# Fitting an antibody to a Collinsella adhesin domain

A site that mixes exposed hydrophobic side chains with positive charges poses a chemical problem: a binder has to cover the oily surface without stripping water from charged groups that then find no partner. The target here, an auto-transporter adhesin head GIN domain-containing protein from Collinsella, presents such a site. Leucine, methionine, valine and isoleucine lie across its loops and strands, with arginine and lysine nearby.

Target sequence: MLEGTYAVSAQTPVGSKRGEVTFSHGANGALRAVLNVRGLNIALSSARAEGDFFELSGTISHVLMGKVPFTCTGSVEGDRLIATARSGSVSISLSGMRKELSGRTA

The binder is an antibody Fv, made of heavy-chain (HC) and light-chain (LC) variable domains.

Starting design: VH: EVQLVQSGAEVKKPGSSVKVSCKASGYIFTDDDIHWVRQAPGQGLEWIGEIDPEYGTTKYNQKFKDRATLTVDKSTSTAYMELSSLRSEDTAVYYCARGVELFGLLLLDVWGQGTLVTVSS VL: DIQMTQSPSSVSASVGDRVTITCKASQSINNYLAWYQQKPGKSPKLLIWKALGRRSGVPSRFSDSGSGTDFTLTISSLQPEDFATYFCQQYWGLQMTFGGGTKVEIK

Predicted structure:
Amino acid sequence: MLEGTYAVSAQTPVGSKRGEVTFSHGANGALRAVLNVRGLNIALSSARAEGDFFELSGTISHVLMGKVPFTCTGSVEGDRLIATARSGSVSISLSGMRKELSGRTA
Amino acid sequence: EVQLVQSGAEVKKPGSSVKVSCKASGYIFTDDDIHWVRQAPGQGLEWIGEIDPEYGTTKYNQKFKDRATLTVDKSTSTAYMELSSLRSEDTAVYYCARGVELFGLLLLDVWGQGTLVTVSS
Amino acid sequence: DIQMTQSPSSVSASVGDRVTITCKASQSINNYLAWYQQKPGKSPKLLIWKALGRRSGVPSRFSDSGSGTDFTLTISSLQPEDFATYFCQQYWGLQMTFGGGTKVEIK
């Protein structure tokens, strides 16, 4: 089941970068996703799911790089999220864990 | 306009310490890491370390881990690099730079003007 | 540590010349490489990064190529403002490292 908020990290050669993704469903059952990554303006243009698999597409507005298109594909297994984000010739692996439903700050 | 403005040049004796400041403006200070890089006269660039201004977490080049201390003051949007036990080979221009990260790419997109630190007896 | 070996260390060239600068990594860096330009007395400036493109406003005469361990920066027709020192930088390894620099001088 995809629904929930996941604390996500990207493994990079210079360390990890943290963010959050929240999956929910709209009134018609369509997948909705919200991505929050510190320092990035992200606008999703599509979100799709098939079972526990998902595909997100969107753009990042970046002062240095302009509007950068990306795709993110992945899956959830239990509380664990794994994904790959791609833009052009680069890709990065992401992993995450479903967050508790308590009112903690990010 | 994004700017990083550093403190002025310093002359130090061997064995002493130096603390260089780097004041950020034109962006949300806690959004991006601050990196420190030095350049000895006529030499290339050497990474010293980075600090996450939101949490104060640091990473250091192993060469400097025992002598360098990176800190921030969020209330003034200022980063600091302190280097102790100075030697003559520490004579260099010290730069702060904003590190932007996207898809695992780490780019130093805005640099301070540099601070010359001269270590001589 | 990933060592970056840059060559040549300097080159004398005239306006209009093609200049090629190479950078070799001690191991594969998976295209995680950037190029910086530094003019005398100034801080470095980011130019081009291999993975996602180039900084807005960088002239088309600047290009990069290569993959794996071998990378080049090419200036197709050198202009007066291009006389500077150029550095490559890898960000694949645990510690960021730079090449030794290539000084492009007027002949």

All structures and outcomes described here are computed, and none has been measured. Numbering runs sequentially along each chain and follows no antibody convention. Binder residues carry the label HC or LC, and unlabelled residues belong to the target.

In the starting model, CDR-H3 supplies much of the hydrophobic contact. HC Leu102 rests against Leu40, Ile60, Met65 and Val68, while HC Phe103 meets Ile60, Phe70, Ala85, Ser87 and Ile92. The LC helps cover Leu64 and Met65, and HC Asp52 and HC Glu54 form salt bridges with Arg38. Each step makes one mutation in the running best and is compared with it.

## The target's arginines and the LC framework

Step 1 makes HC T57E in CDR-H2, where the threonine has no lasting contact with the target. The modelled interface improves, and the variant becomes the running best. HC Glu57 forms a salt bridge with Arg18, a strand residue. Glutamate is longer than threonine and negatively charged, which probably gives it both the reach and the chemistry to engage this arginine.

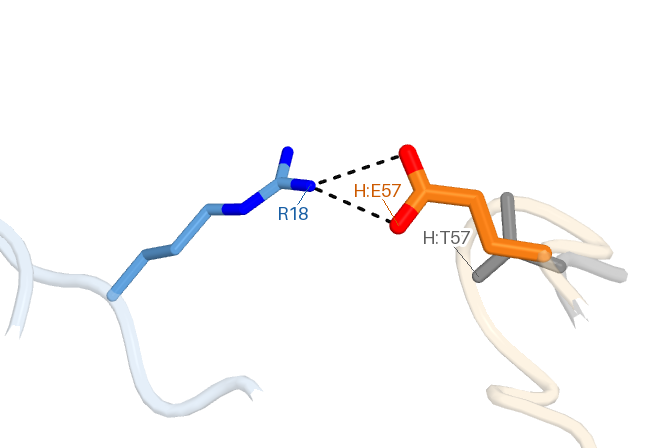
HC T57E beside target Arg18, with the old side chain in gray, the new one in orange and the target in blue. Only one of the repeated predictions is pictured each time, with dashes for its possible hydrogen bonds; the text goes by what most predictions agree on, which may be fewer bonds.

Step 2, HC E57I, exchanges that glutamate and its bridge to Arg18 for a branched hydrocarbon. The modelled interface deteriorates, so HC Glu57 stays. The variant has no reliable pose from which to read contacts, but isoleucine cannot pair with a charge, and loss of the salt bridge is a likely cause.

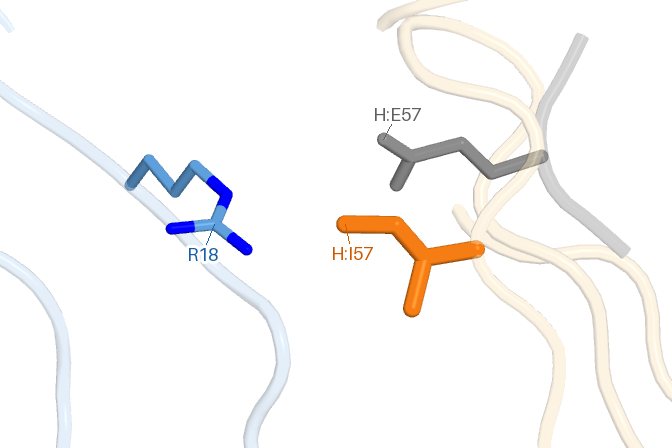
HC E57I, shown with target Arg18.

In step 3, HC D52R reverses the charge of the CDR-H2 aspartate that pairs with Arg38. The result is a deterioration of the modelled interface, and the aspartate is kept. The prediction cannot place this variant with confidence. Plausibly, a long positive side chain facing Arg38 turns attraction into repulsion and also crowds the space.

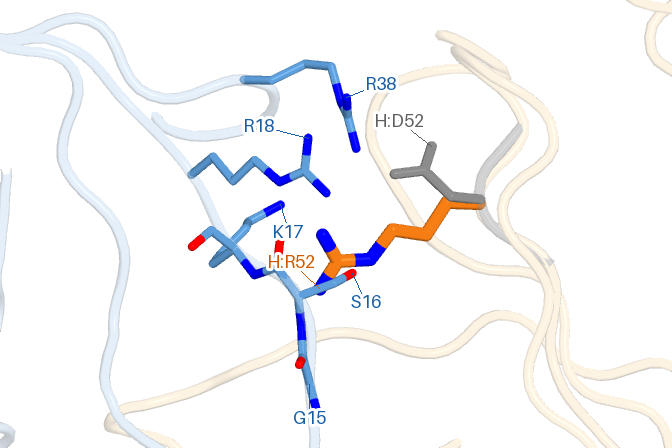
HC D52R laid onto the earlier design's pose, with target Gly15, Ser16, Lys17, Arg18 and Arg38.

Step 4 moves to the framework with LC W49Y, at a tryptophan that lies against Leu64 and Met65. Here the modelled interface deteriorates, and the mutation is dropped. The pose is too uncertain for contacts to explain why. One possibility is that the tyrosine hydroxyl sits poorly among nonpolar neighbours.

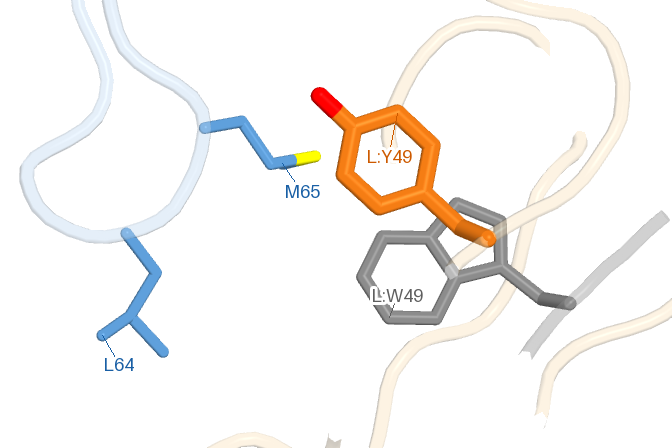
LC W49Y next to target Leu64 and Met65.

Step 5 is HC E54Y, back in CDR-H2. In the running best, this glutamate rests against Arg38 without the salt bridge it had at the start. With tyrosine the modelled interface improves, and the mutation is carried forward. HC Tyr54 also lies against Arg38. An aromatic ring offers a broad, electron-rich face to arginine's flat positive group, which may be worth more than another carboxylate when HC Asp52 already supplies a countercharge.

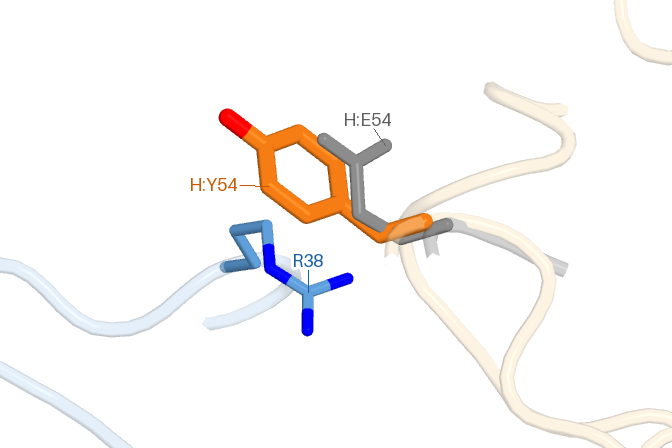
HC E54Y alongside target Arg38.

Next door, step 6 applies HC Y55Q to a tyrosine that leans on Arg18. The modelled interface deteriorates, leaving the running best as it is. HC Gln55 only grazes the arginine. A flexible amide apparently cannot replace the surface that the ring provides.

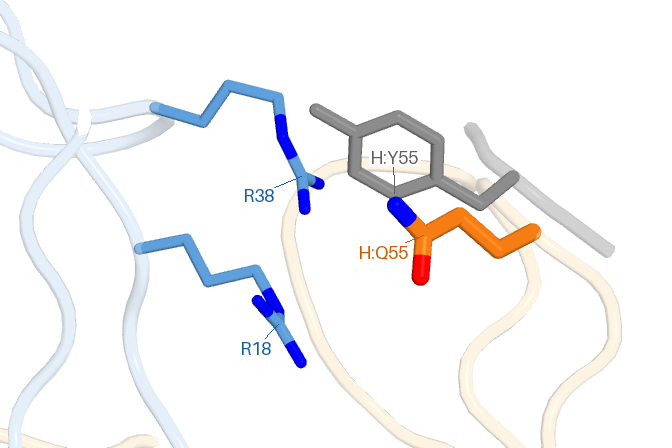
HC Y55Q with target Arg18 and Arg38.

## The hydrophobic loops and their borders

Step 7, LC L52G, removes a CDR-L2 side chain that touches Met65, Val68 and Val90. The modelled interface deteriorates sharply, and the leucine is retained. Glycine makes no consistent target contact, and the HC contacts shift too. HC Val100 gains Met65 and HC Glu101 settles against Thr12, but HC Glu101 loses its contact with Gly15 and its hydrogen bond to the Ser16 backbone, and HC Asp32 loses a salt bridge to Lys17. The leucine probably both covers hydrophobic surface and helps set how the whole Fv sits.

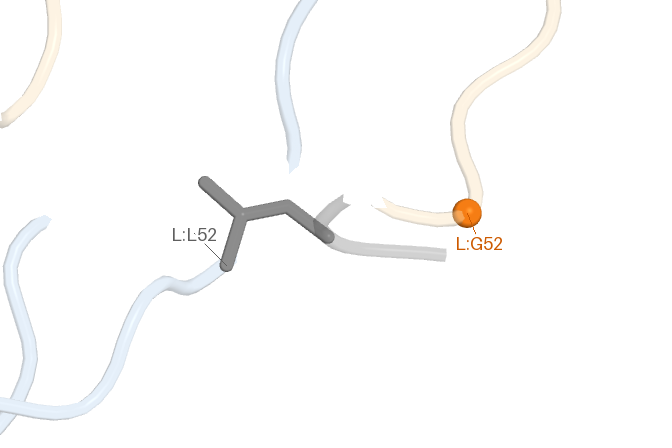
LC L52G with the old binder laid onto the new pose and no target residue near enough to draw.

In step 8, LC G93N adds a side chain to a CDR-L3 glycine that only brushes Pro13 and Val14. This improves the modelled interface and gives a new running best. The asparagine itself still hardly touches them, but its neighbour LC Leu94 now makes a backbone-to-backbone hydrogen bond with Pro13 and rests on Val14. Meanwhile, Lys17 loses its hydrogen bond to the HC Asp31 backbone and its salt bridge to HC Asp32, and HC Glu101 leaves Gly15. The benefit seems indirect: asparagine may favor a loop shape that presents LC Leu94 to the target.

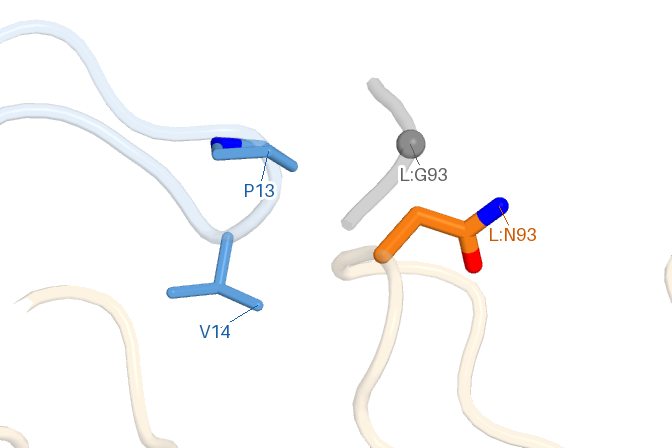
LC G93N near target Pro13 and Val14.

Step 9 tries LC W49F at the framework tryptophan, which now touches just Leu64. The modelled interface holds about level, and the running best keeps tryptophan. LC Phe49 contacts both Leu64 and Met65, so a smaller nonpolar ring appears sufficient. Because phenylalanine differs from tyrosine only in lacking the hydroxyl, this supports the idea that the hydroxyl is the difficulty in step 4.

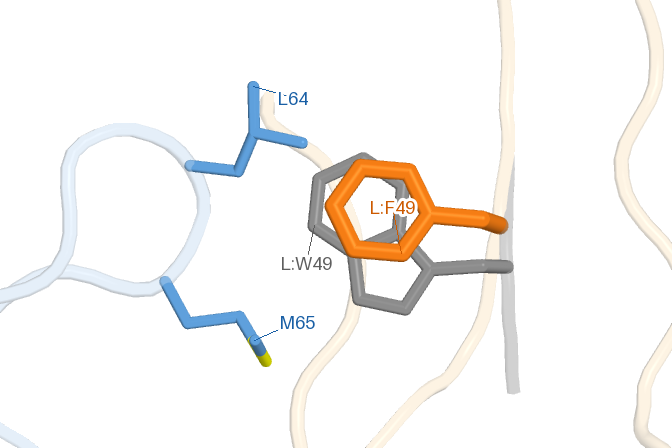
LC W49F next to target Leu64 and Met65.

Step 10, HC Y54T, puts a short polar residue in place of the CDR-H2 ring that lies on Arg38. The modelled interface deteriorates, and tyrosine stays. Threonine scarcely reaches the arginine. With both glutamate and threonine ranking below tyrosine, broad contact with Arg38 looks like the useful property here.

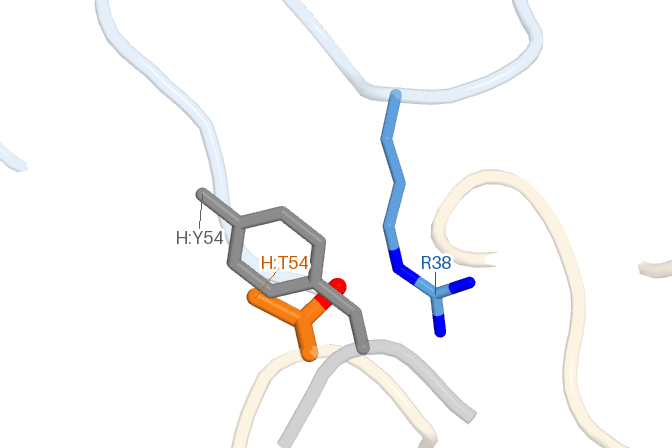
HC Y54T alongside target Arg38.

Step 11 makes HC L105Q in CDR-H3, where the leucine touches Met65. There is little change in the modelled interface, and the mutation is not adopted. Glutamine makes only glancing contact with Met65 and Val90. That weaker packing costs so little suggests that this leucine is a minor contributor.

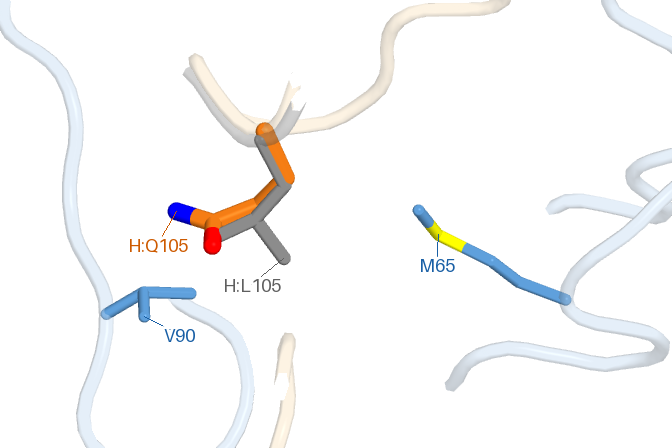
HC L105Q with target Met65 and Val90.

In step 12, LC N93L replaces the CDR-L3 asparagine that skims Pro13 and Val14 with a nonpolar residue of similar size. The modelled interface deteriorates, so asparagine remains. Leucine just brushes Pro13, and although LC Trp49 regains Met65, LC Leu94 loses both its hydrogen bond to Pro13 and its packing on Val14. These are the contacts that appear with asparagine, which strengthens the inference that this position acts through loop shape and that bulk alone is not enough.

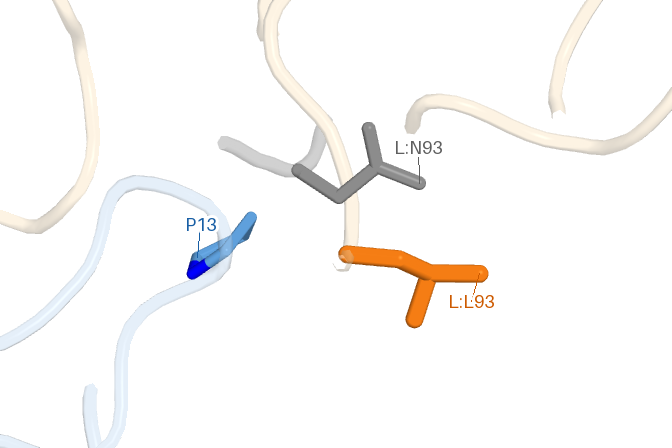
LC N93L near target Pro13, with the old binder laid onto the new pose.

## Where CDR-H1 and CDR-H3 meet the target's loops

Step 13 is HC D31S, at a CDR-H1 aspartate that sits against Gly39. With serine the modelled interface deteriorates, and the variant is set aside. The HC Ser31 backbone hydrogen-bonds to Arg38, HC Asp33 gains salt bridges to Lys17 and Arg38, and HC Tyr54 reaches Gly39. However, the HC Thr30 backbone loses its hydrogen bond to Arg38, and HC Leu102 comes away from Leu40. The losses may outweigh the gains, though the contacts alone do not settle it. New salt bridges are no guarantee of a better prediction.

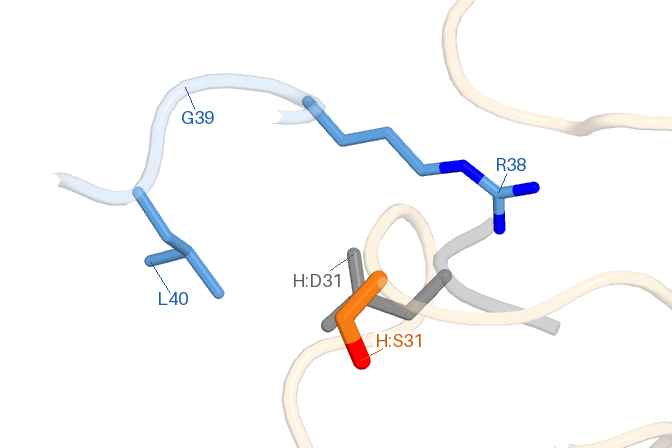
HC D31S with target Arg38, Gly39 and Leu40.

Step 14 applies HC D32F to the adjacent aspartate, which has no stable target contact in the running best. The modelled interface improves, and this variant takes over. HC Phe32 packs against Gly39 and Val63, and HC Asp31 gains contact with Arg38. The ring probably helps by replacing a charge that has no partner on the target with nonpolar surface that spans neighbouring target loops.

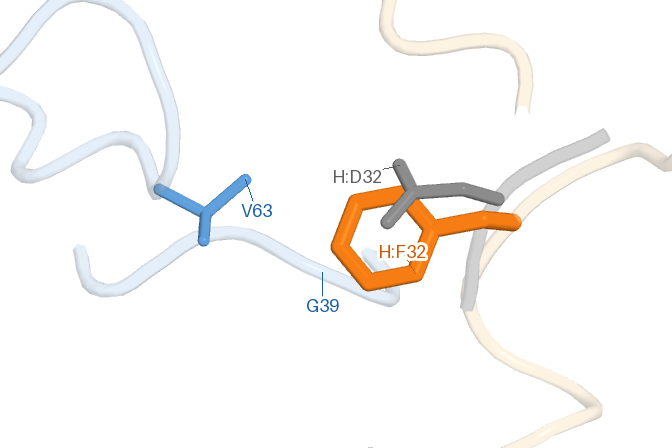
HC D32F beside target Gly39 and Val63.

Step 15, HC D31W, introduces a large aromatic residue where the aspartate now touches Arg38 and Gly39. The modelled interface deteriorates, and HC Asp31 is kept. Tryptophan touches the same residues, while HC Glu101 loses Val14. Since both a smaller and a larger neutral residue fare worse, the aspartate's charge may be useful near Arg38 even without a direct salt bridge.

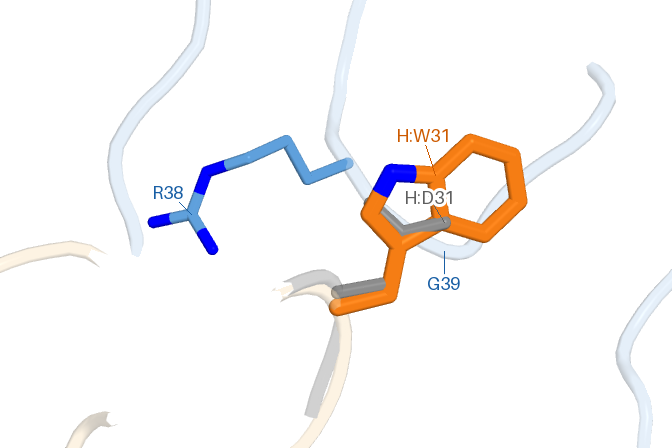
HC D31W with target Arg38 and Gly39.

In step 16, HC F32T swaps the ring that meets Gly39 and Val63 for a small polar side chain. The outcome is a deterioration of the modelled interface, so phenylalanine stays. Threonine, like the earlier aspartate, holds no steady contact here, presumably because it is too short to span the gap.

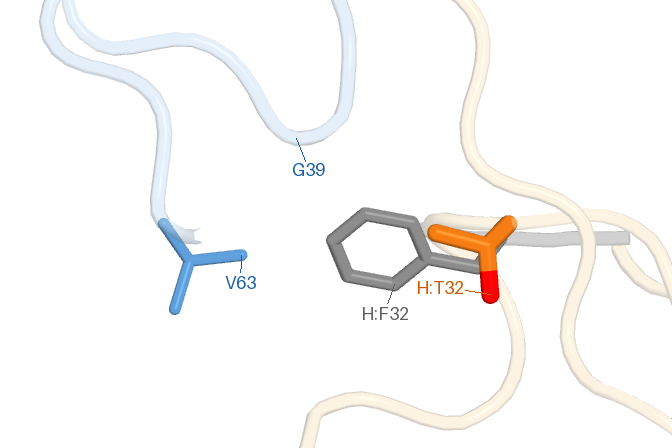
HC F32T beside target Gly39 and Val63.

Step 17 makes HC L106F in CDR-H3, enlarging a leucine that rests on Val14. The modelled interface is essentially unchanged in rank, and the running best keeps leucine. Phenylalanine also rests on Val14. LC Leu52 gains Ser87 and LC Arg54 gains Met65, while HC Val100 loses His62, HC Glu101 loses Val14 and HC Leu107 loses Leu64. The larger side chain seems to redistribute contact with no net benefit.

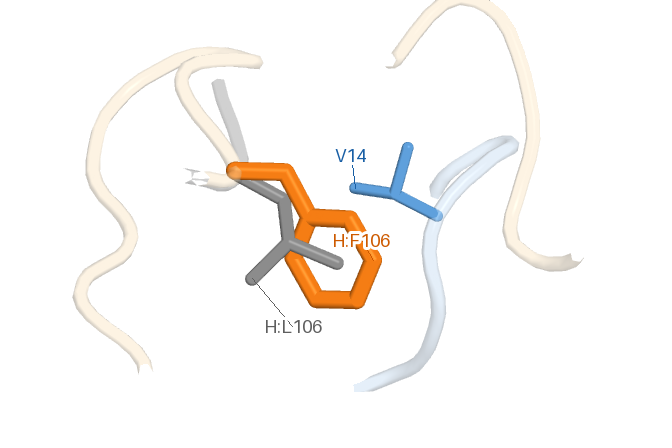
HC L106F next to target Val14.

## The interface as a whole

The best design overall is the one from step 14. It carries HC D32F, HC E54Y, HC T57E and LC G93N. Its modelled interface is greatly improved over the start and is predicted with confidence.

Final design: VH: EVQLVQSGAEVKKPGSSVKVSCKASGYIFTDFDIHWVRQAPGQGLEWIGEIDPYYGETKYNQKFKDRATLTVDKSTSTAYMELSSLRSEDTAVYYCARGVELFGLLLLDVWGQGTLVTVSS VL: DIQMTQSPSSVSASVGDRVTITCKASQSINNYLAWYQQKPGKSPKLLIWKALGRRSGVPSRFSDSGSGTDFTLTISSLQPEDFATYFCQQYWNLQMTFGGGTKVEIK

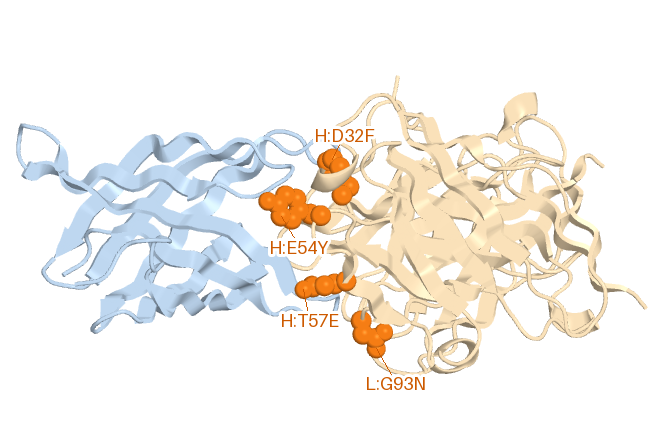
The whole final complex, with the target in pale blue, the binder in pale orange and the side chains that differ from the start as orange spheres.

The predictions favor a binder with a hydrophobic centre. HC Leu102 and HC Phe103 cover the patch around Ile60, although neither is mutated here, so their importance is inferred from contacts alone. Beside them, the loop bearing Leu64 and Met65 is well served by a nonpolar side chain such as leucine at LC position 52 and by tryptophan or phenylalanine at LC position 49. Phenylalanine at HC position 32 extends the cover to Gly39 and Val63. HC positions 105 and 106 tolerate the alternatives tried.

Around the arginines, the predictions favor giving each an acidic partner and an aromatic one: HC Asp52 and HC Tyr54 for Arg38, and HC Glu57 and HC Tyr55 for Arg18. They also prefer aspartate at HC position 31 and asparagine at LC position 93, which appears to help the CDR-L3 backbone meet Pro13.

The changes to avoid, by these predictions, are a positive charge facing Arg38, neutral replacements for HC Asp31 or HC Glu57, smaller polar residues in place of the rings at HC positions 32, 54 and 55, tyrosine at LC position 49 and leucine at LC position 93. The largest predicted loss comes from stripping away the side chain of LC Leu52.